# Varying an antibody Fv against an AsnC family regulator

The target is an AsnC family transcriptional regulator from Actinomycetota, possibly a single domain of it: MSVHSYVLVQCAVGQAAAVAETVRALPGVIKAETVTGPYDVIVEVEAGTIDELGRLIIGQLQQVPGITNNVTCPVVRL

The starting binder is an antibody Fv with a heavy chain (HC) and a light chain (LC): VH: EVTLKESGPALVKPTQTLTLTCTFSGFSLSTTGVFVGWIRQPPGKALEWLANIYPADVKLYNPSLKNRLTISKDTSKNQVVLTMTNMDPVDTATYYCARYYKDRIVVWGQGTMVTVSS VL: DIQMTQSPSSLSASVGDRVTITCLASEDVGYLLAWYQQKPGKAPKLLIYATDKLESGVPSRFSGSGSGTDYTLTISSLQPEDFATYYCQQLFSLPWTFGGGTKVEIK

The predicted pose of the binder on its target:
């Protein structure tokens, strides 16, 4: 079974498209789309466990040049 | 068929700049999840990652070599170029270009041996 | 940098033997570990990615396992064509480091 999350990403000025393309090449990333609003890219990620999801975000996503901030929103089933 | 082929000088003198070209076919750098990088292997030693270049021209470098490396691409020629400055005999190695898909290297080039000596 | 320590550095085994190669990471690499086979004079070839996923065209006698910092490559029944050097690579944190290699010799 996998764990799903969305990650809301803020980017440096003019970097959203490049960030989205780079993020799509990262392991565990299902989708990355440029958006409008208070964030610039929304990322859908999955991993085998919640701990792996956290390490994936820290180790992979935060290494991408052009990201200034991100917020992780794990999917919950209610 | 996906192929990558490295080209460049076999012999470089100390302090000179090395320029290596990777010519590829059978894929596009605009393909989702695909990127290209360079890896070297000194004779009888471990492989060492050097640099990656992504479709949107994002570039990542090995921090220990960052000030000596430049990676670039020319999508019209299906080429990725690595430049490494101030070569030293310890940089003698086989240099590979590599095609990644997300979490793995899926295709390696044949490699090109570069010897750095006086 | 995450250091990858492979063991053993070399081994000798007979055709049909079960061979196990280990790779220890200095930090948790979050299942993002690949195994490559390199024969003399040739480029490496991908065997296993994401810890335990077999690359297409790779024989089923190869398998991977592990988690966190401890990973293994297993060859269930060694064949003559498996004489090679094997490398692990973590793709969790830059620089994407490789292990020092394990040379498998047929004896």
């Amino acid at each position: 079974m996998s764990v799903h999350s969305y990650v809301l990403v803020q980017c440096a000025v003019g970097q959203a498209a490049a960030v989205a393309e780079t993020v799509r090449a990262l392991p565990g990333v299902i989708k990355a789309e440029t958006v409008t609003g208070p964030y610039d890219v929304i990322v859908e990620v999955e991993a085998g466990t919640i701990d792996e999801l956290g390490r994936l975000i820290i180790g992979q996503l935060q290494q991408v040049p052009g990201i200034t901030n991100n917020v992780t929103c794990p999917v919950v089933r209610l | 068929e996906v192929t990558l082929k490295e080209s460049g000088p076999a012999l470089v003198k100390p302090t000179q700049t090395l320029t290596l070209t990777c010519t590829f076919s059978g894929f596009s750098l605009s393909t989702t999840g695909v990127f290209v990088g360079w890896i070297r292997q000194p004779p009888g030693k471990a492989l060492e990652w050097l640099a990656n270049i992504y479709p949107a021209d994002v570039k990542l470098y090995n921090p220990s070599l960052k000030n000596r490396l430049t990676i670039s691409k020319d999508t019209s020629k299906n080429q990725v170029v690595l430049t490494m400055t101030n070569m030293d005999p310890v940089d003698t190695a086989t240099y590979y270009c590599a095609r990644y898909y997300k979490d793995r290297i899926v295709v390696w080039g044949q490699g090109t041996m570069v010897t750095v000596s006086s | 940098d995450i250091q990858m320590t492979q063991s053993p550095s070399s081994l000798s085994a007979s055709v049909g033997d079960r061979v196990t190669i280990t790779c220890l990471a200095s930090e948790d690499v979050g299942y993002l570990l690949a195994w490559y086979q390199q024969k003399p004079g040739k480029a490496p070839k991908l065997l296993i990615y994401a810890t335990d996923k077999l690359e297409s065209g790779v024989p089923s006698r190869f398998s991977g396992s592990g988690s966190g910092t401890d990973y293994t490559l297993t060859i269930s029944s060694l064949q003559p064509e498996d004489f090679a050097t094997y490398y692990c690579q973590q793709l969790f944190s830059l620089p994407w480091t490789f292990g020092g290699g394990t040379k498998v010799e047929i004896k």

Numbering is sequential along each chain shown and follows no antibody scheme. Binder residues carry HC or LC, and residues without a prefix belong to the target. Every structure and outcome here is a computed prediction, untested in the lab.

The site spans two helical stretches and the loops that follow them. In the starting design, the HC covers A18, E21, T22 and A25 on the first stretch and reaches the loop residue P65. The LC faces the more polar second stretch, including E52, R55, G59, Q60 and Q63. Both chains touch P27, in a loop. Each design is compared with the reference, meaning the best design so far, which at first is the starting Fv.

Design 1. V to I at HC position 58 is expected to make little difference, so the reference stays. In CDR-H2, the valine rests against T22 and P65. Isoleucine, one carbon larger, keeps both and also reaches A18, but the added contact brings no clear advantage in this design.

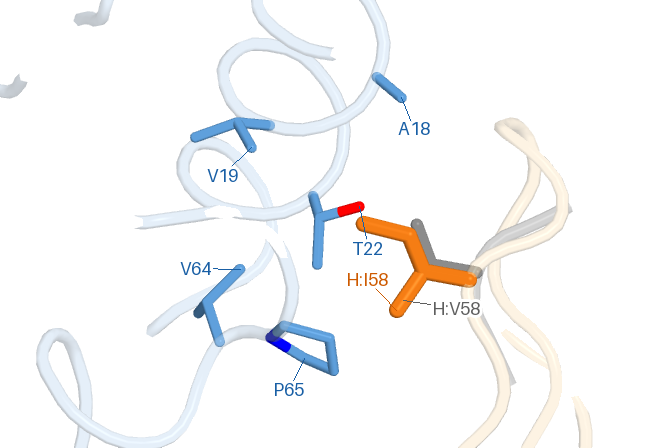
V to I at HC position 58, with the old side chain in gray, the new one in orange and target residues A18, V19, T22, V64 and P65 in blue. Here and below, any dashes link polar atoms that lie close in one sampled model; the description keeps to bonds found in a majority of the models.

Design 2. D to T at HC position 103 is strongly disfavored by the calculation and is dropped. This CDR-H3 aspartate lies against P27. With threonine, the Fv cannot be placed reliably on the target, so there are no new contacts to compare. Threonine removes a charge and adds a branch near the backbone, and either could unsettle the loop.

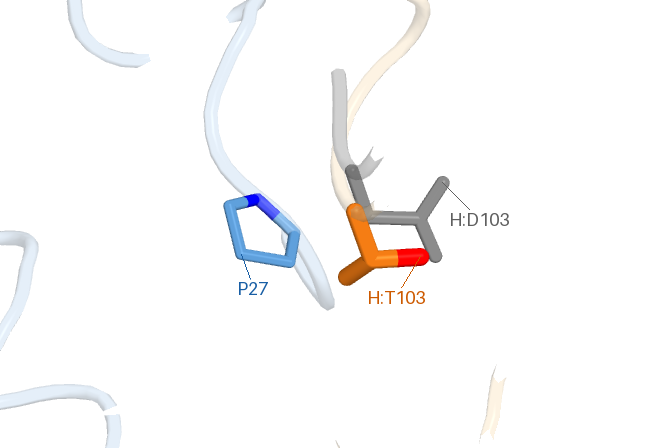
D to T at HC position 103, beside target residue P27.

Design 3. F to Y at LC position 92 comes out about even and is not kept. The CDR-L3 phenylalanine lies over R55 and G59, while its backbone hydrogen-bonds to Q60 and Q63. Tyrosine preserves the packing and the Q60 bond, gains a hydrogen bond to the backbone of R55 and loses the one to Q63. HC P55 also meets E21. The gains and the loss may roughly cancel.

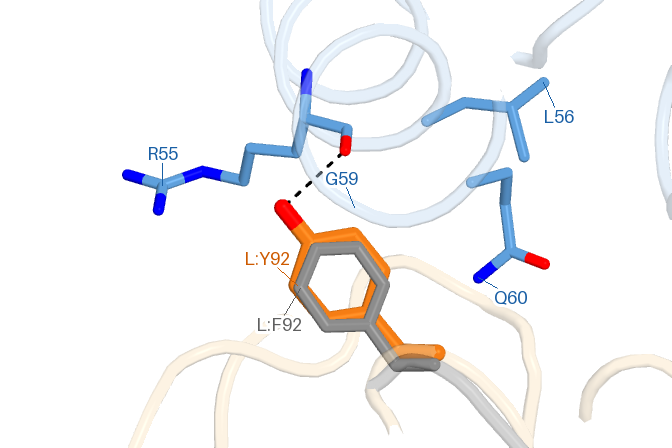
F to Y at LC position 92, with target residues R55, L56, G59 and Q60.

Design 4. F to H at LC position 92 is expected to hurt badly, and the reference keeps its phenylalanine. No dependable model of the complex emerges. Histidine is smaller and more polar than phenylalanine or tyrosine, so it may be a poor cover for G59 and the hydrocarbon part of R55.

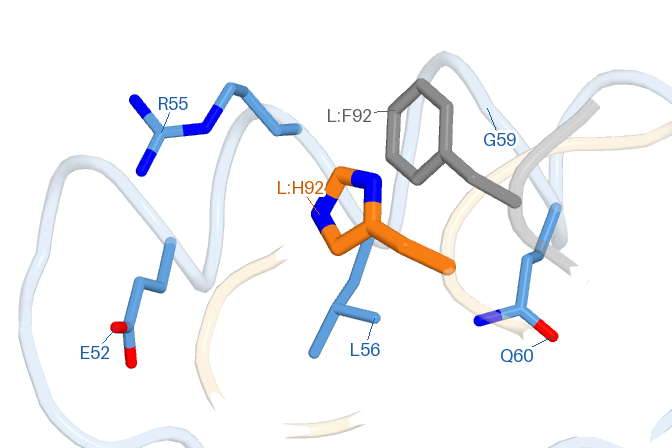
F to H at LC position 92, with target residues E52, R55, L56, G59 and Q60.

Design 5. L to H at LC position 94 is neither favored nor disfavored, and leucine stays. In CDR-L3, it touches Q63 and hydrogen-bonds to it through the backbone. Histidine retains the backbone bond and replaces the packing with another hydrogen bond, while LC S93 also bonds to Q63. Glutamine has both a short hydrocarbon stem and a polar tip, which may be why either partner suits it.

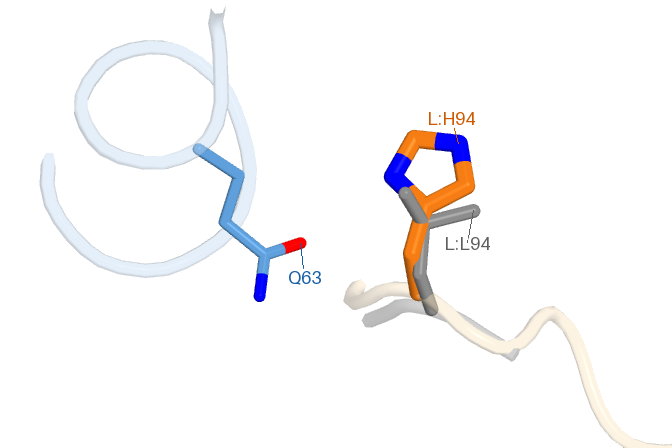
L to H at LC position 94, beside target residue Q63.

Design 6. L to S at LC position 32 is heavily disfavored and is set aside. The CDR-L1 leucine sits against P27 and Q60, whereas the serine design has no trustworthy placement. A proline ring offers a nonpolar surface, and a short, polar serine probably leaves it uncovered.

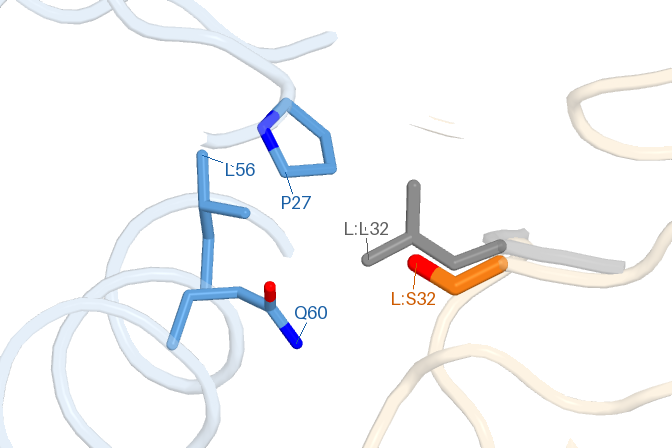
L to S at LC position 32, with the variant laid onto the earlier design's pose near target residues P27, L56 and Q60.

Design 7. F to V at LC position 92 is favored by the calculation, and this design becomes the reference. Where the ring lay over R55 and G59, valine meets E52 and L56, keeping the backbone bond to Q60 but not the one to Q63. The surroundings shift too. LC L94 forms a backbone-to-backbone hydrogen bond with G59, LC E27 takes over the packing against R55 from LC D28, and LC D28 hydrogen-bonds to T49. Meanwhile HC L60 leaves P65 and HC K102 leaves A25. A compact, nonpolar side chain may let CDR-L3 settle better along the helix. Smaller size alone seems insufficient, given how histidine fares.

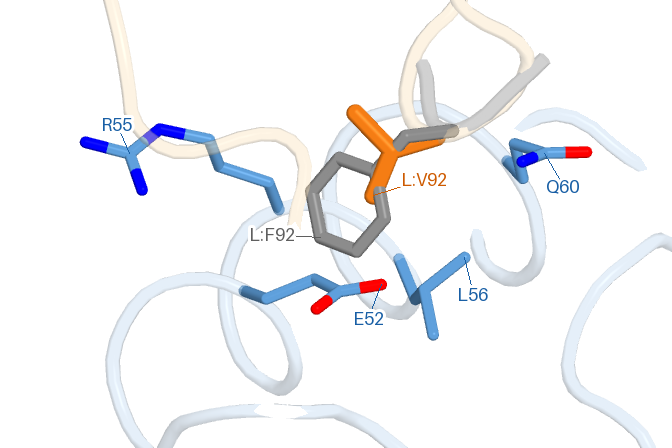
F to V at LC position 92, with the old binder laid onto the new pose near target residues E52, R55, L56 and Q60.

Design 8. V to I at HC position 58, now alongside LC V92, is expected to help and is carried into the new reference. Valine touches T22 and P65, while isoleucine extends to A18, V19 and V64 as well, filling a largely hydrophobic patch between helix and loop. The same substitution is neutral in design 1, so its value depends on LC position 92. Plausibly, the altered seating of the Fv brings more of the patch within reach.

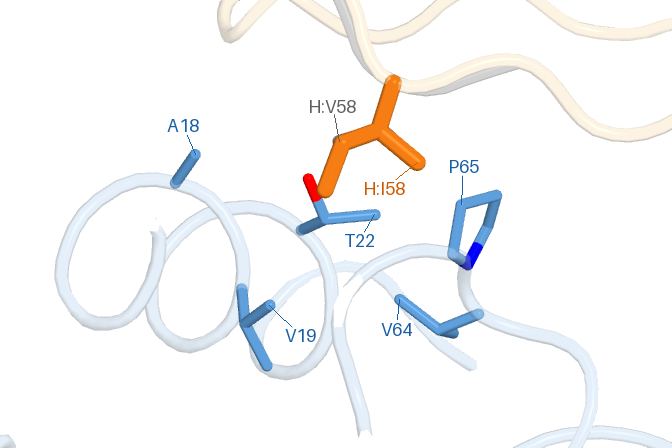
V to I at HC position 58, among target residues A18, V19, T22, V64 and P65.

Design 9. D to A at HC position 103 carries a large predicted penalty and is discarded. The aspartate still rests on P27 in the reference, and with alanine the arrangement of the complex is uncertain. Alanine is unbranched, so branching cannot explain both this result and the threonine one. Loss of the carboxylate is the likelier common cause.

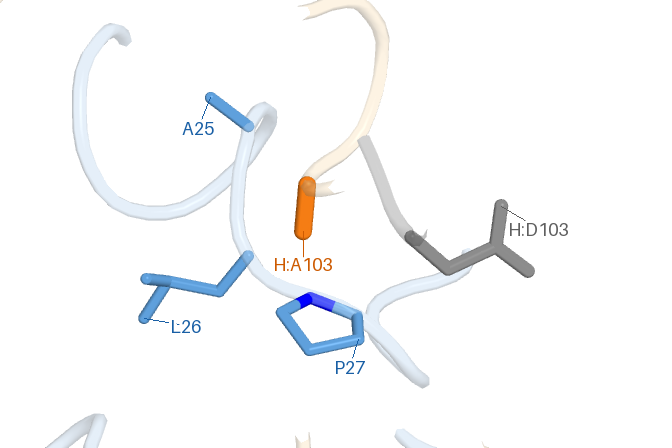
D to A at HC position 103, with target residues A25, L26 and P27.

Design 10. Y to Q at HC position 54 is expected to hurt severely, so tyrosine remains. Its ring, in CDR-H2, lies across T22 and A25. The glutamine design yields no reliable structure of the complex. Small side chains on a helix leave a shallow surface, which a broad, rigid ring probably covers better than a flexible amide.

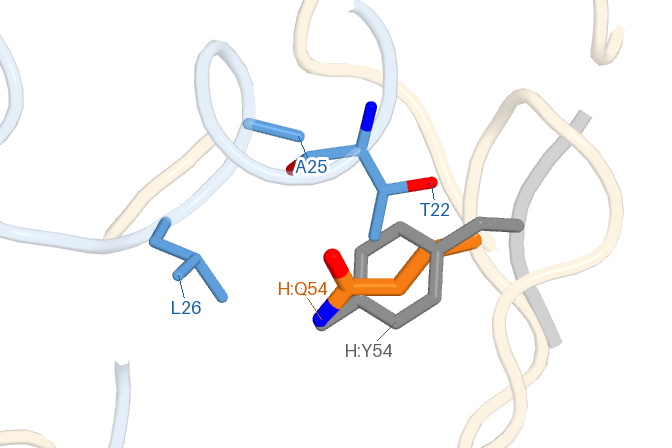
Y to Q at HC position 54, with the variant laid onto the earlier design's pose near target residues T22, A25 and L26.

Design 11. L to T at LC position 91 is strongly disfavored, leaving the reference unchanged. This CDR-L3 leucine now contacts P27 in addition to making a backbone hydrogen bond to Q60. The threonine design cannot be positioned with confidence. Threonine could in principle make the same backbone bond, which points to the leucine side chain and its fit against P27 as what is missed.

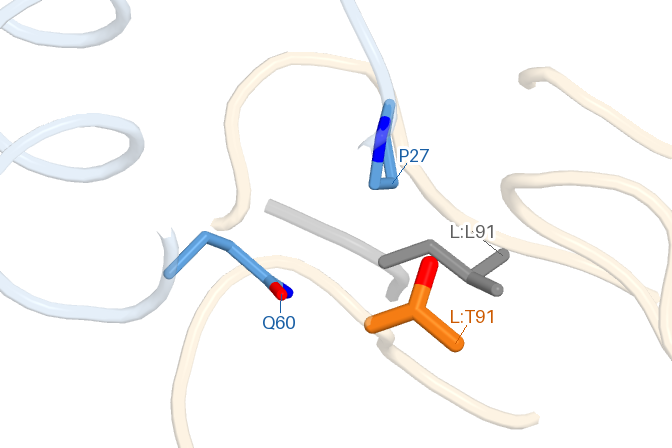
L to T at LC position 91, with target residues P27 and Q60.

Design 12. K to G at HC position 102 is expected to hurt and is not adopted. In the current reference, this CDR-H3 lysine is back against A25 and donates a hydrogen bond to the backbone of V29. Glycine only grazes A25 and P27, and it may also loosen the loop. A new hydrogen bond from LC W96 to Q60 apparently does not make up for the missing side chain.

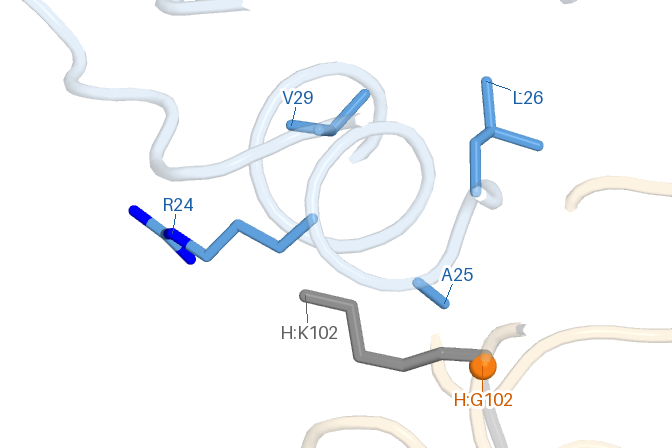
K to G at HC position 102, with target residues R24, A25, L26 and V29.

Design 13. D to I at HC position 103 is disfavored by a wide margin, and aspartate is retained. A hydrophobic residue might seem a natural partner for P27, yet no convincing complex results. Threonine, alanine and isoleucine all fare very poorly here, which the P27 contact alone does not explain. The aspartate may help hold CDR-H3 in shape.

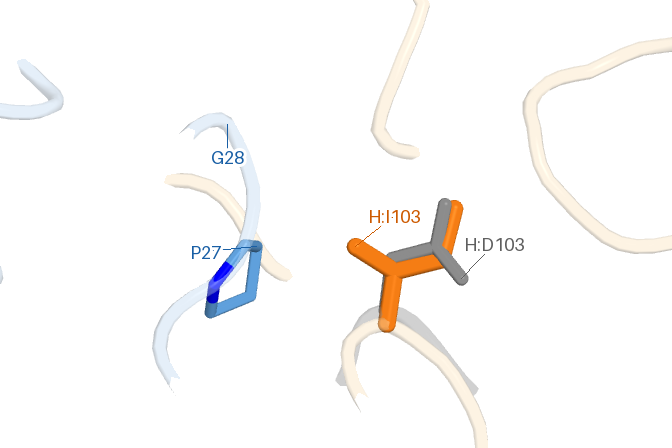
D to I at HC position 103, with target residues P27 and G28.

Design 14. D to S at LC position 28 is expected to help greatly, giving a new reference. In the starting Fv this CDR-L1 aspartate forms a salt bridge with R55, but by now it touches and hydrogen-bonds to T49, close to the negative charge of D51. Serine instead rests against E52 and hydrogen-bonds to it. A backbone bond to E52 passes from LC Y31 to LC G30, and LC W96 gains a bond to Q60, while LC L32 loses contact with L56 and LC V92 with E52. The likely benefit is that a neutral hydroxyl can bond to this acidic patch without being repelled by it.

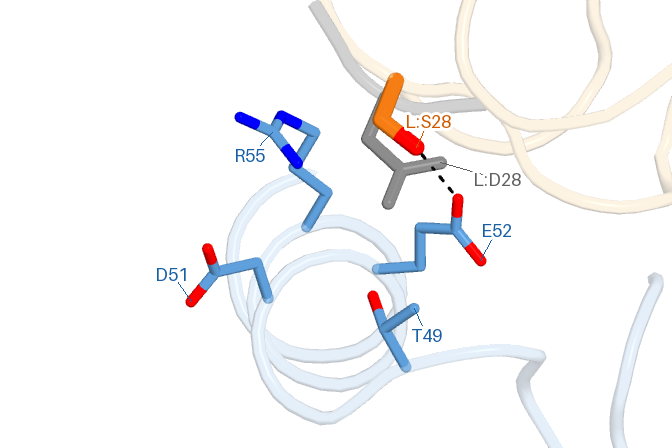
D to S at LC position 28, with target residues T49, D51, E52 and R55.

Design 15. L to R at LC position 32 is sharply disfavored and goes no further. The leucine sits on P27, and the model finds no secure placement for the arginine design. Although the acidic E46 and E52 are in the vicinity, a long, charged side chain probably fits poorly against the proline. Together with the serine result, this suggests a need for a nonpolar residue.

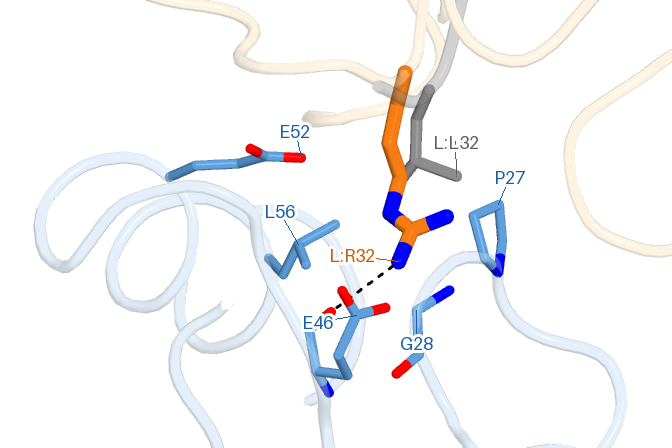
L to R at LC position 32, with target residues P27, G28, E46, E52 and L56.

Design 16. W to R at LC position 96 is expected to hurt a great deal, so the reference stands. The CDR-L3 tryptophan lies against P27 and Q60 and hydrogen-bonds to Q60. Arginine keeps a bond to Q60 but loses the packing. LC L91 also comes away from P27, and HC A56 loses its backbone bond to E21. The hydrogen bond alone seems a poor substitute for the broad indole ring.

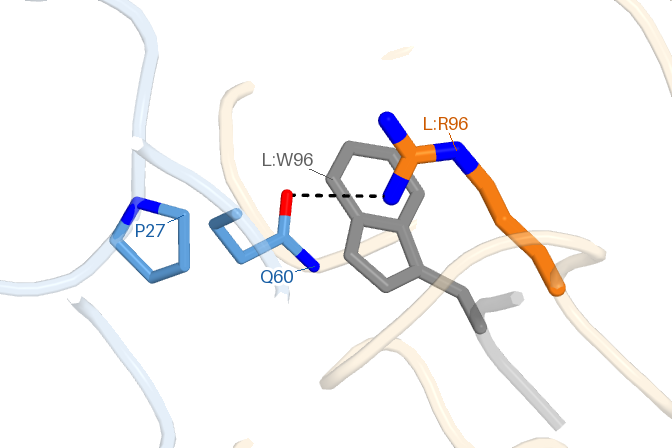
W to R at LC position 96, with target residues P27 and Q60.

Design 17. L to Y at LC position 91 is strongly disfavored by the calculation and is left out. Tyrosine keeps both the P27 contact and the backbone bond to Q60, so the local contacts do not account for the result. Elsewhere, the hydrogen bonds from LC S28 to E52 and from HC A56 to E21 disappear, as does the contact of HC K102 with A25. In exchange, HC T32 meets R24, and the backbones of LC S28 and LC Y31 bond to R55 and E52, respectively. The larger ring may push the Fv into a less suitable position.

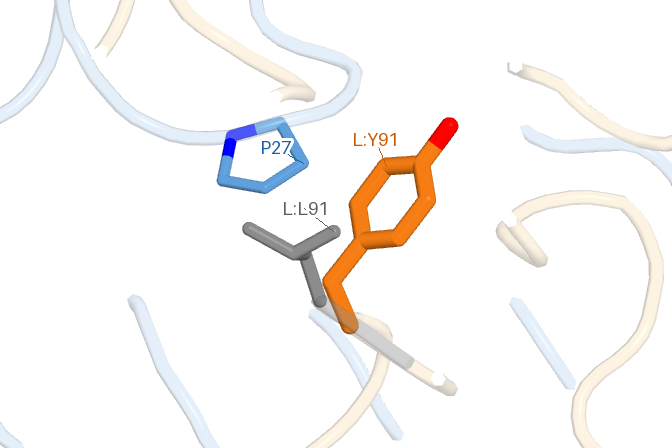
L to Y at LC position 91, beside target residue P27.

The best design overall is design 14, which the calculation favors far above the start. It combines F to V at LC position 92, V to I at HC position 58 and D to S at LC position 28.

Its sequence is: VH: EVTLKESGPALVKPTQTLTLTCTFSGFSLSTTGVFVGWIRQPPGKALEWLANIYPADIKLYNPSLKNRLTISKDTSKNQVVLTMTNMDPVDTATYYCARYYKDRIVVWGQGTMVTVSS VL: DIQMTQSPSSLSASVGDRVTITCLASESVGYLLAWYQQKPGKAPKLLIYATDKLESGVPSRFSGSGSGTDYTLTISSLQPEDFATYYCQQLVSLPWTFGGGTKVEIK

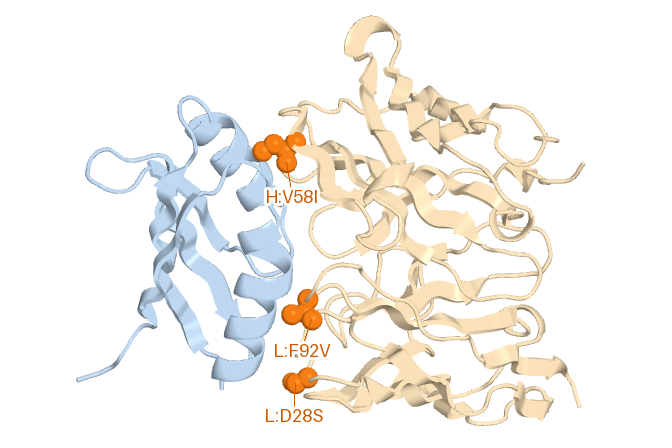
The whole final complex, with the target in pale blue, the binder in pale orange and the side chains that differ from the start as orange spheres.

Against this target, the predictions favor a snug, mostly nonpolar enclosure of P27 by LC L32, LC L91 and LC W96, with an aspartate kept at HC position 103. Along the first helix, they favor an aromatic ring at HC position 54 over T22 and A25, and a lysine at HC position 102 that reaches the backbone of V29. Isoleucine is preferred at HC position 58, by V19 and V64, once LC V92 is present.

Along the second helix, they favor a compact hydrophobic residue at LC position 92 against R55 and L56, with the CDR-L3 backbone bonding to G59 and Q60. A small, neutral hydrogen-bonding residue suits LC position 28 beside E52, and LC position 94 accepts either leucine or histidine in the starting Fv. The predictions argue against a negative charge near D51, histidine at LC position 92, tyrosine at LC position 91 and glycine at HC position 102. They also weigh heavily against replacing HC D103, or trading HC Y54 or the LC residues around P27 for polar or charged side chains.